Side-chain replacements in a minibinder against a WXG100 family protein

The target was a WXG100 family type VII secretion target from Dictyobacter.

Target sequence: MSSASNTPVTATAAGGSINITDLGGLHYSLNQLLRIQGELQSLIDHDLPMLNNALTASVNGTTVNAYINNYSTWLHAVTSVSSDMQALFNYLNPIVAAVDNTLGY

Starting binder sequence: MKRRRLRDRIIEKIVDLLDKYIEELEALRAAAREPFRDYRDQDPDSYREFFEALEDLVAEIKAPRRRINWRS

Structure prediction before any mutation:
């Protein structure tokens, strides 16, 4: 069968026991990476443009170019981090699924 | 000025998110140790690339934190 059998304490994989808490933690952490990336992307899409508008609207003269260049460089770096977070999730998710299949889940 | 306080709040939110992401990467790394052991033996290059990607991302996240300069 053992078609619907669930073993809550220990995985029955050959060669030893697998800590089910570690597997659950793996999925929880993977989902948290996605959640945090989504929150960062929302800040990039909504909050940072609002900040840029406030900076450029209230400053005239010689300091505007310094703020714009520093902001643009920093925005690019944070945007790259968010993009790499998304790529990491897309890379890890299938691997975690393969681990599940190897363990028989 | 409200402009500086808005900037400080947004930076604090971003730094907090980056710190939380690093914490979750470390938790993921710890949780992956046993399940990925058999995967390592079958495909050691992919195993190495997985953990190197985690380390590279941590370094990339820390760079924006160091570059935040709000001396206006």
């Amino acid at each position: 069968m053992s078609s619907a059998s669930n073993t809550p304490v220990t995985a029955t994989a050959a060669g030893g026991s697998i800590n089910i808490t570690d597997l659950g933690g793996l999925h929880y952490s993977l989902n948290q990476l996605l959640r945090i990336q989504g929150e960062l992307q929302s800040l990039i899409d909504h909050d940072l443009p609002m900040l840029n508008n406030a900076l450029t609207a209230s400053v005239n003269g010689t300091t505007v170019n310094a703020y714009i260049n520093n902001y643009s460089t920093w925005l690019h770096a944070v945007t790259s981090v968010s993009s790499d977070m998304q790529a990491l999730f897309n890379y890890l998710n299938p691997i975690v699924a393969a681990v599940d299949n190897t363990l028989g889940y | 000025m409200k402009r500086r306080r808005l900037r400080d709040r947004i930076i604090e939110k971003i730094v907090d998110l980056l710190d939380k992401y690093i914490e979750e990467l470390e938790a993921l790394r710890a949780a992956a140790r046993e399940p990925f052991r058999d995967y390592r033996d079958q495909d050691p290059d992919s195993y190495r690339e997985f953990f190197e990607a985690l380390e590279d991302l941590v370094a990339e996240i820390k760079a924006p934190r160091r570059r935040i300069n709000w001396r206006s």

All structures and binding outcomes described here were computed rather than measured.

The first candidate carried Leu17→Ile in the binder's first helix, and predicted binding was essentially unchanged. Leucine had lain against target Ile36, Glu39, Leu40 and Leu43, whereas isoleucine reached only Glu39 and Leu40. A new salt bridge from binder Lys20 to target Glu39 may have offset the loss. The starting design was retained.

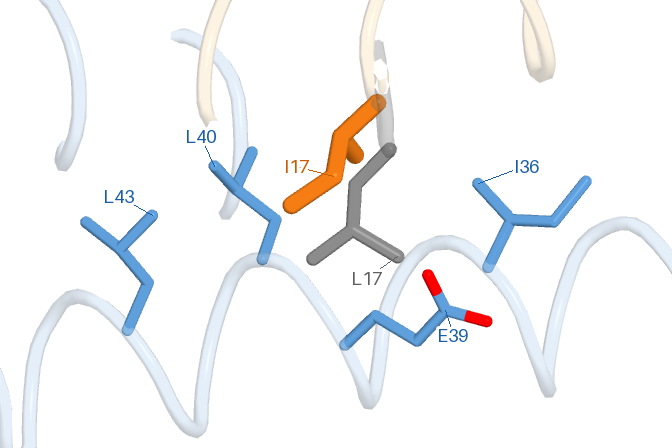
Leu17→Ile beside target Ile36, Glu39, Leu40 and Leu43, with the old side chain gray, the new one orange and target residues blue. Dashes in these pictures mark polar contacts in a single prediction; the text follows the consensus of the predictions, so the two can differ.

On the next prediction, Glu24→Ile would make binding weaker. The glutamate had rested against target Gln32 and Ile36, and this partly polar site may suit a flexible, polar side chain better than a branched hydrophobic one. The candidate could not be placed reliably on the target and was dropped.

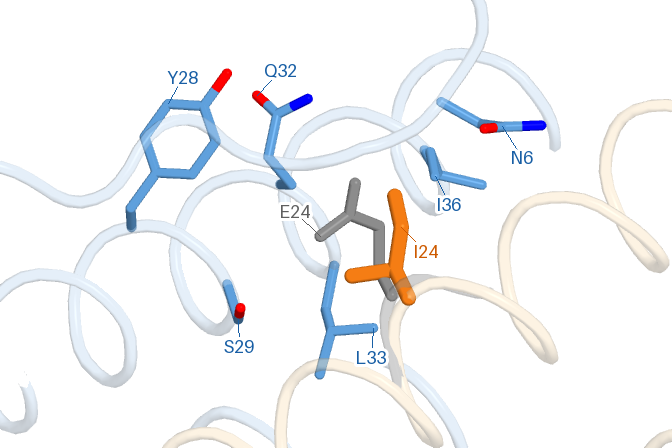
Glu24→Ile near target Ser29, Gln32, Leu33 and Ile36.

Relative to the best design so far, Glu34→Gly did not appreciably alter the predicted association. Both residues only grazed target Asp22, suggesting that this side chain contributed little. Binder Trp70 gained contact with target Tyr71, but the replacement was not kept.

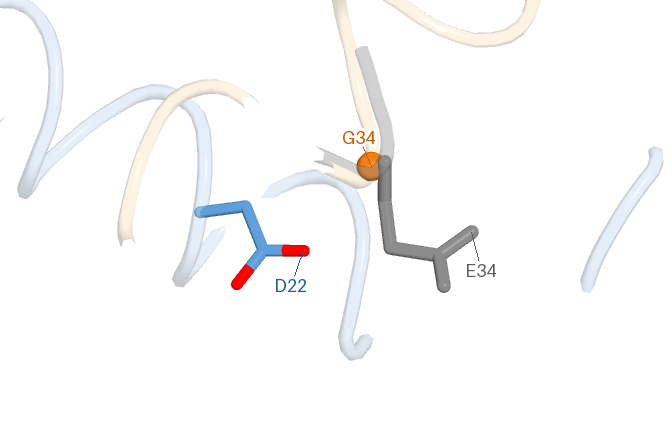
Glu34→Gly beside target Asp22.

When Leu17→Phe and Ser72→Pro were introduced together, predicted binding was greatly weakened. Binder Ser72, at the chain's end, had no lasting target contact, so crowding by the phenyl ring among target Ile36, Glu39, Leu40 and Leu43 was the likelier cause. No dependable complex emerged to confirm this, and both replacements were discarded.

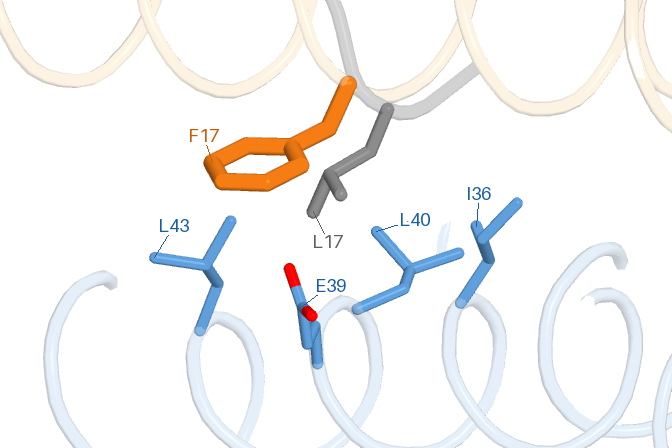
Leu17→Phe overlaid on the earlier design's pose, with target Ile36, Glu39, Leu40 and Leu43.

Ala27→Val with Ala31→Met would, by the prediction, make binding weaker. Binder Ala31 had sat against target Gly25 and Leu26, while Ala27 brushed Ser29. Helices that approach this closely may leave little room for larger side chains, although the candidate's placement was uncertain and neither replacement was tested alone. The alanines were retained.

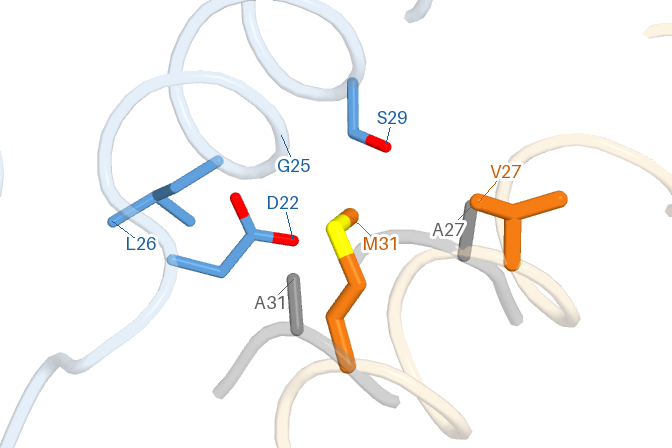
Ala31→Met and Ala27→Val near target Asp22, Gly25, Leu26 and Ser29.

The combination of Arg7→Lys, Glu34→Arg and Tyr39→Glu did not noticeably alter the modelled association. Lys7 preserved the contact with target Leu51, Arg34 remained marginal to Asp22, and Glu39 lost the tyrosine's faint contact with Ile95. The binder shifted, bringing its Leu25 against target Leu88 while its Leu54 and Leu57 withdrew from that residue. The set was not adopted.

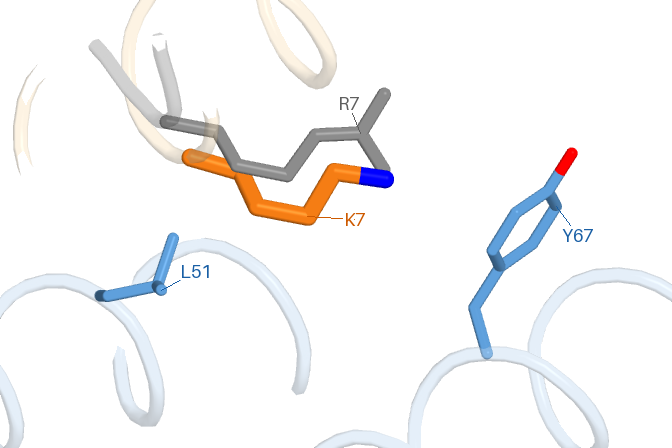
Arg7→Lys near target Leu51 and Tyr67.

When Ile68→Val was introduced into the second helix, predicted binding improved. Valine kept the contact with target Trp74, the backbone of binder Pro64 gained a hydrogen bond to that tryptophan, and binder Ile14 reached target Leu43. The shorter side chain may have let the helix settle closer. This candidate became the best design so far.

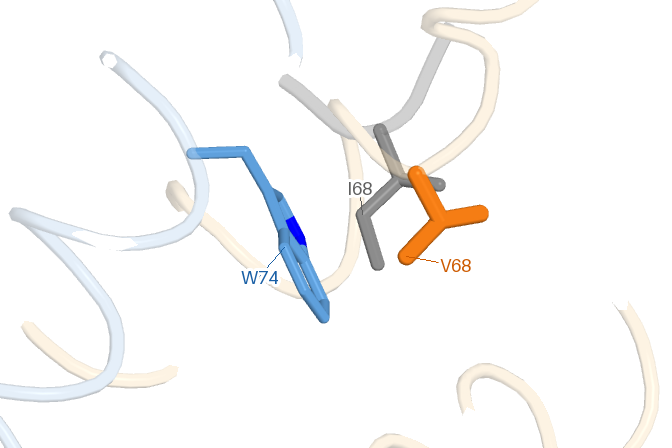
Ile68→Val beside target Trp74.

Tyr21→Leu, in the first helix, was predicted to make binding much weaker. The tyrosine had spanned target Leu33, Ile36 and Met85, and leucine fell short of Leu33. Although binder Leu28 picked up that residue, the binder's second helix lost contacts with target Ser80, Asp84 and Met85. The large ring therefore seemed to help seat both helices, and it was retained.

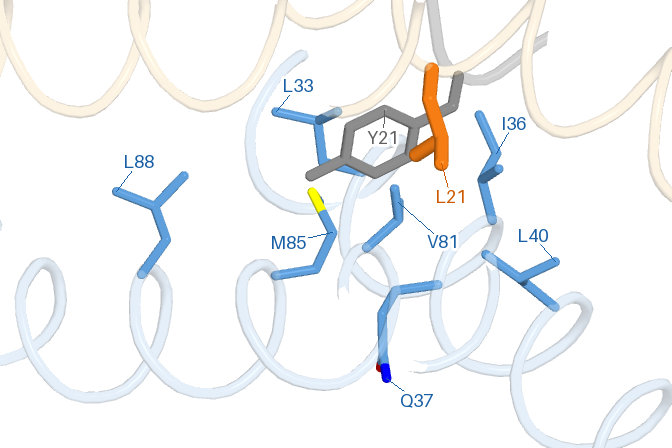
Tyr21→Leu among target Leu33, Ile36, Leu40, Met85 and Leu88.

Relative to the best design so far, Tyr21→His greatly weakened the predicted association. No reliable arrangement of the chains was found, and the candidate was dropped. Histidine is aromatic but smaller and more polar, so together with the leucine result this suggested that the site needs a large ring with ample nonpolar surface.

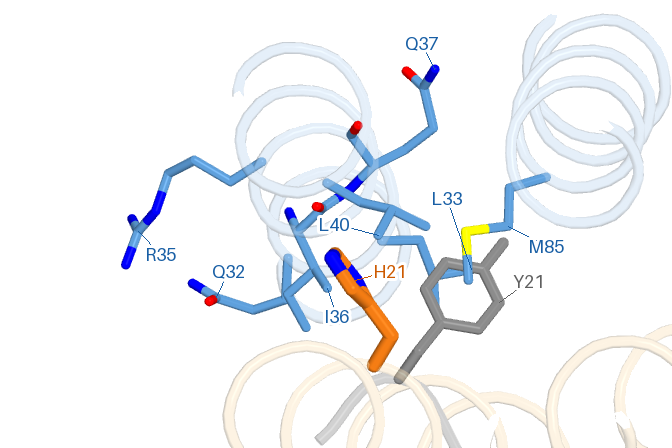
Tyr21→His overlaid on the earlier design's pose, with target Leu33, Ile36, Leu40 and Met85.

With Asp38→Lys introduced, modelled binding improved. The aspartate had made no consistent target contact, and the lysine just reached target Leu103, which hardly explains the gain. A positive charge may have been more compatible with the target's overall negative charge. Lys38 was carried forward alongside Val68.

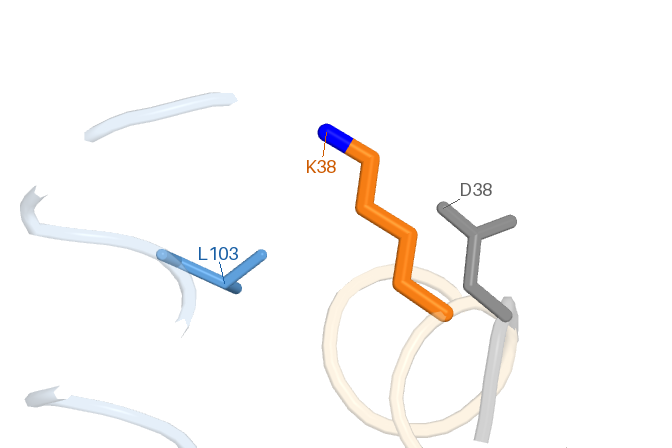
Asp38→Lys beside target Leu103, with the earlier binder overlaid on the new pose.

Together, Glu34→Ala, Glu60→Gly and Ile61→His would make predicted binding much weaker. Binder Glu34 had been peripheral, but Glu60 had lain against target Val81 and Asp84, and Ile61 against Val81 and Met85. Glycine may have loosened the helix while histidine put a polar ring on a hydrophobic patch. The complex was too uncertain to apportion the loss, and none was kept.

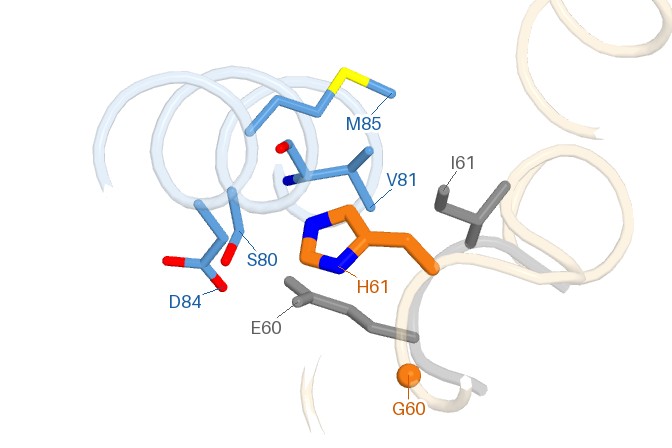
Ile61→His and Glu60→Gly overlaid on the earlier design's pose, with target Ser80, Val81, Asp84 and Met85.

Glu60→Asp with Pro64→Ile greatly weakened the computed association. Aspartate retained a negative charge near target Asp84 on a shorter side chain. Isoleucine added bulk where the compact proline had met target Ala77 and made its backbone hydrogen bond to Trp74. Either could have been responsible, as no credible pose was obtained, and both were discarded.

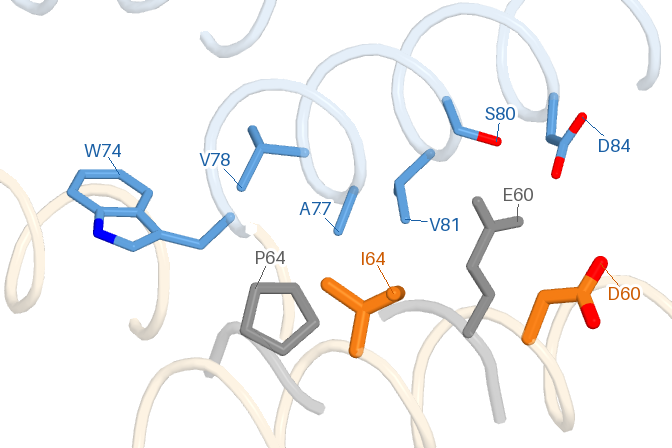
Pro64→Ile and Glu60→Asp near target Trp74, Ala77, Val81 and Asp84.

When Lys38→Pro was introduced into the best design so far, predicted binding was weakened. The light contact with target Leu103 disappeared, although binder Glu24 and Phe50 gained contacts with target Leu33 and Tyr91, respectively. Proline, like the original aspartate, lacks a positive charge, and it may also have strained the helix. Lys38 was retained.

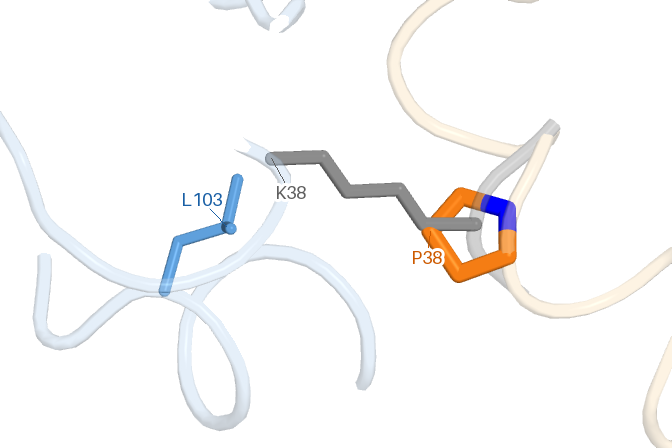
Lys38→Pro beside target Leu103.

On the following prediction, Phe50→Leu with Glu60→Leu would make binding much weaker. The binder's phenylalanine had rested on target Leu92, and leucine may have filled that hydrophobic site less well. Leu60 removed a repulsion with target Asp84 but offered the charge no partner. The candidate's position was unresolved, leaving the cause open, and it was dropped.

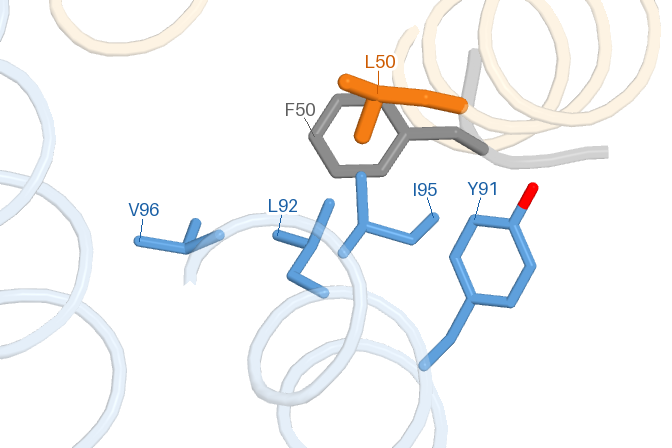
Phe50→Leu near target Tyr91, Leu92, Ile95 and Val96.

Relative to the best design so far, Arg7→Asn, Ile11→Arg and Leu57→Phe together strengthened the predicted association. Asn7 stayed against target Leu51, while Arg11 met Trp74 more lightly than isoleucine had. Phe57 presented a broader surface to the same target Asp84, Met85 and Leu88. Binder Tyr21 also reached Leu88, although Ile14 lost target Leu43 and Leu48. Fuller packing around Leu88 was a plausible explanation, but no replacement was isolated. All three were carried forward.

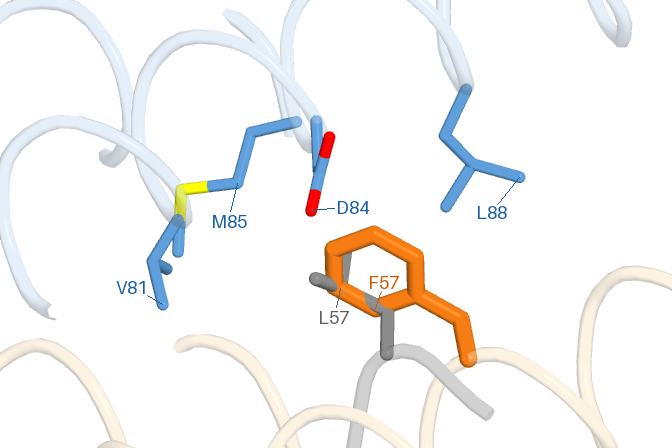
Leu57→Phe beside target Val81, Asp84, Met85 and Leu88.

When Ser46→Glu, Phe50→Ile and Ala53→Arg were introduced, modelled binding was greatly weakened. Binder Phe50 had by then covered target Leu92, Ile95 and Val96, flanked by Ser46 near Ile95 and Ala53 against Tyr91. Losing the ring and adding long, charged neighbors may both have disrupted this hydrophobic patch. The candidate had no trustworthy placement and was discarded.

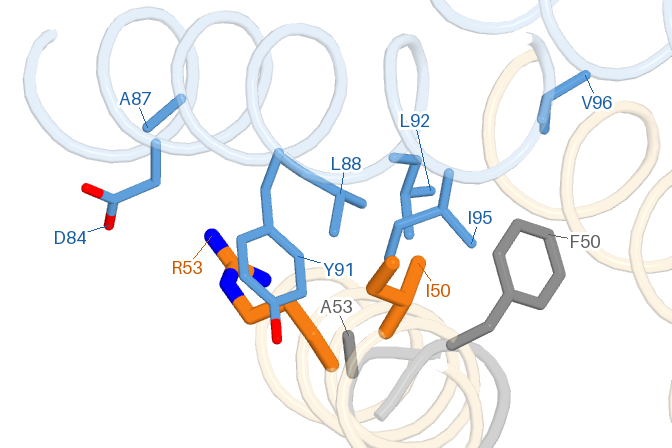
Phe50→Ile and Ala53→Arg overlaid on the earlier design's pose, with target Tyr91, Leu92, Ile95 and Val96.

Leu17→Ile with Glu60→Lys was predicted to make binding stronger. Isoleucine again contacted only target Glu39 and Leu40, while binder Ile14 regained Leu43. Lys60 turned the repulsion with target Asp84 into a salt bridge. Because Leu17→Ile alone had been neutral in the starting design, the charge reversal was the likelier source of the gain, though it was not tested separately. Both replacements were kept.

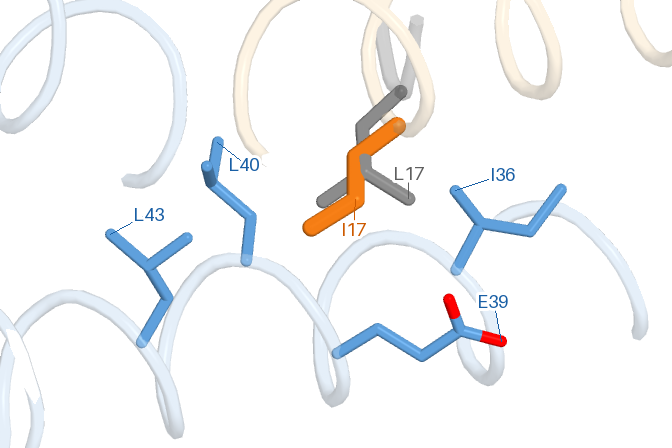
Leu17→Ile beside target Ile36, Glu39, Leu40 and Leu43.

This candidate was the best overall, with a confidently modelled interface and far better predicted binding than the starting design. It combined Arg7→Asn, Ile11→Arg, Leu17→Ile, Asp38→Lys, Leu57→Phe, Glu60→Lys and Ile68→Val.

Final binder sequence: MKRRRLNDRIREKIVDILDKYIEELEALRAAAREPFRKYRDQDPDSYREFFEALEDFVAKIKAPRRRVNWRS

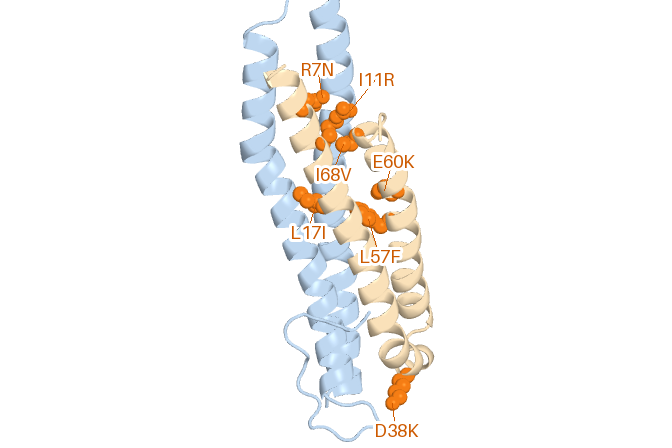
The final complex, with the target pale blue, the binder pale orange and side chains that differ from the start as orange spheres.

Overall, the predictions favored two binder helices covering a long hydrophobic face of the target. The clearest requirement was a large aromatic residue at binder position 21, where tyrosine met target Leu33, Ile36, Met85 and Leu88. Phe50 against target Leu92, Ile95 and Val96, and Phe57 against Met85 and Leu88, were also favored, although only on evidence from combined replacements. Aliphatic side chains suited binder positions 17 and 61, and the smaller valine suited position 68 beside target Trp74. Around this core, the predictions favored glutamate at binder position 24, lysine at 38 and probably lysine at 60, opposite target Asp84. Binder Lys13 and Lys20 likewise paired with target Asp47 and Glu39, while position 34 tolerated varied side chains.

The predictions argued against leucine or histidine at binder position 21, isoleucine at 24 and proline at 38. More tentatively, they disfavored added bulk at 17, 27, 31 and 64, loss of the ring at 50, long charged residues at 46 and 53, and a polar ring at 61.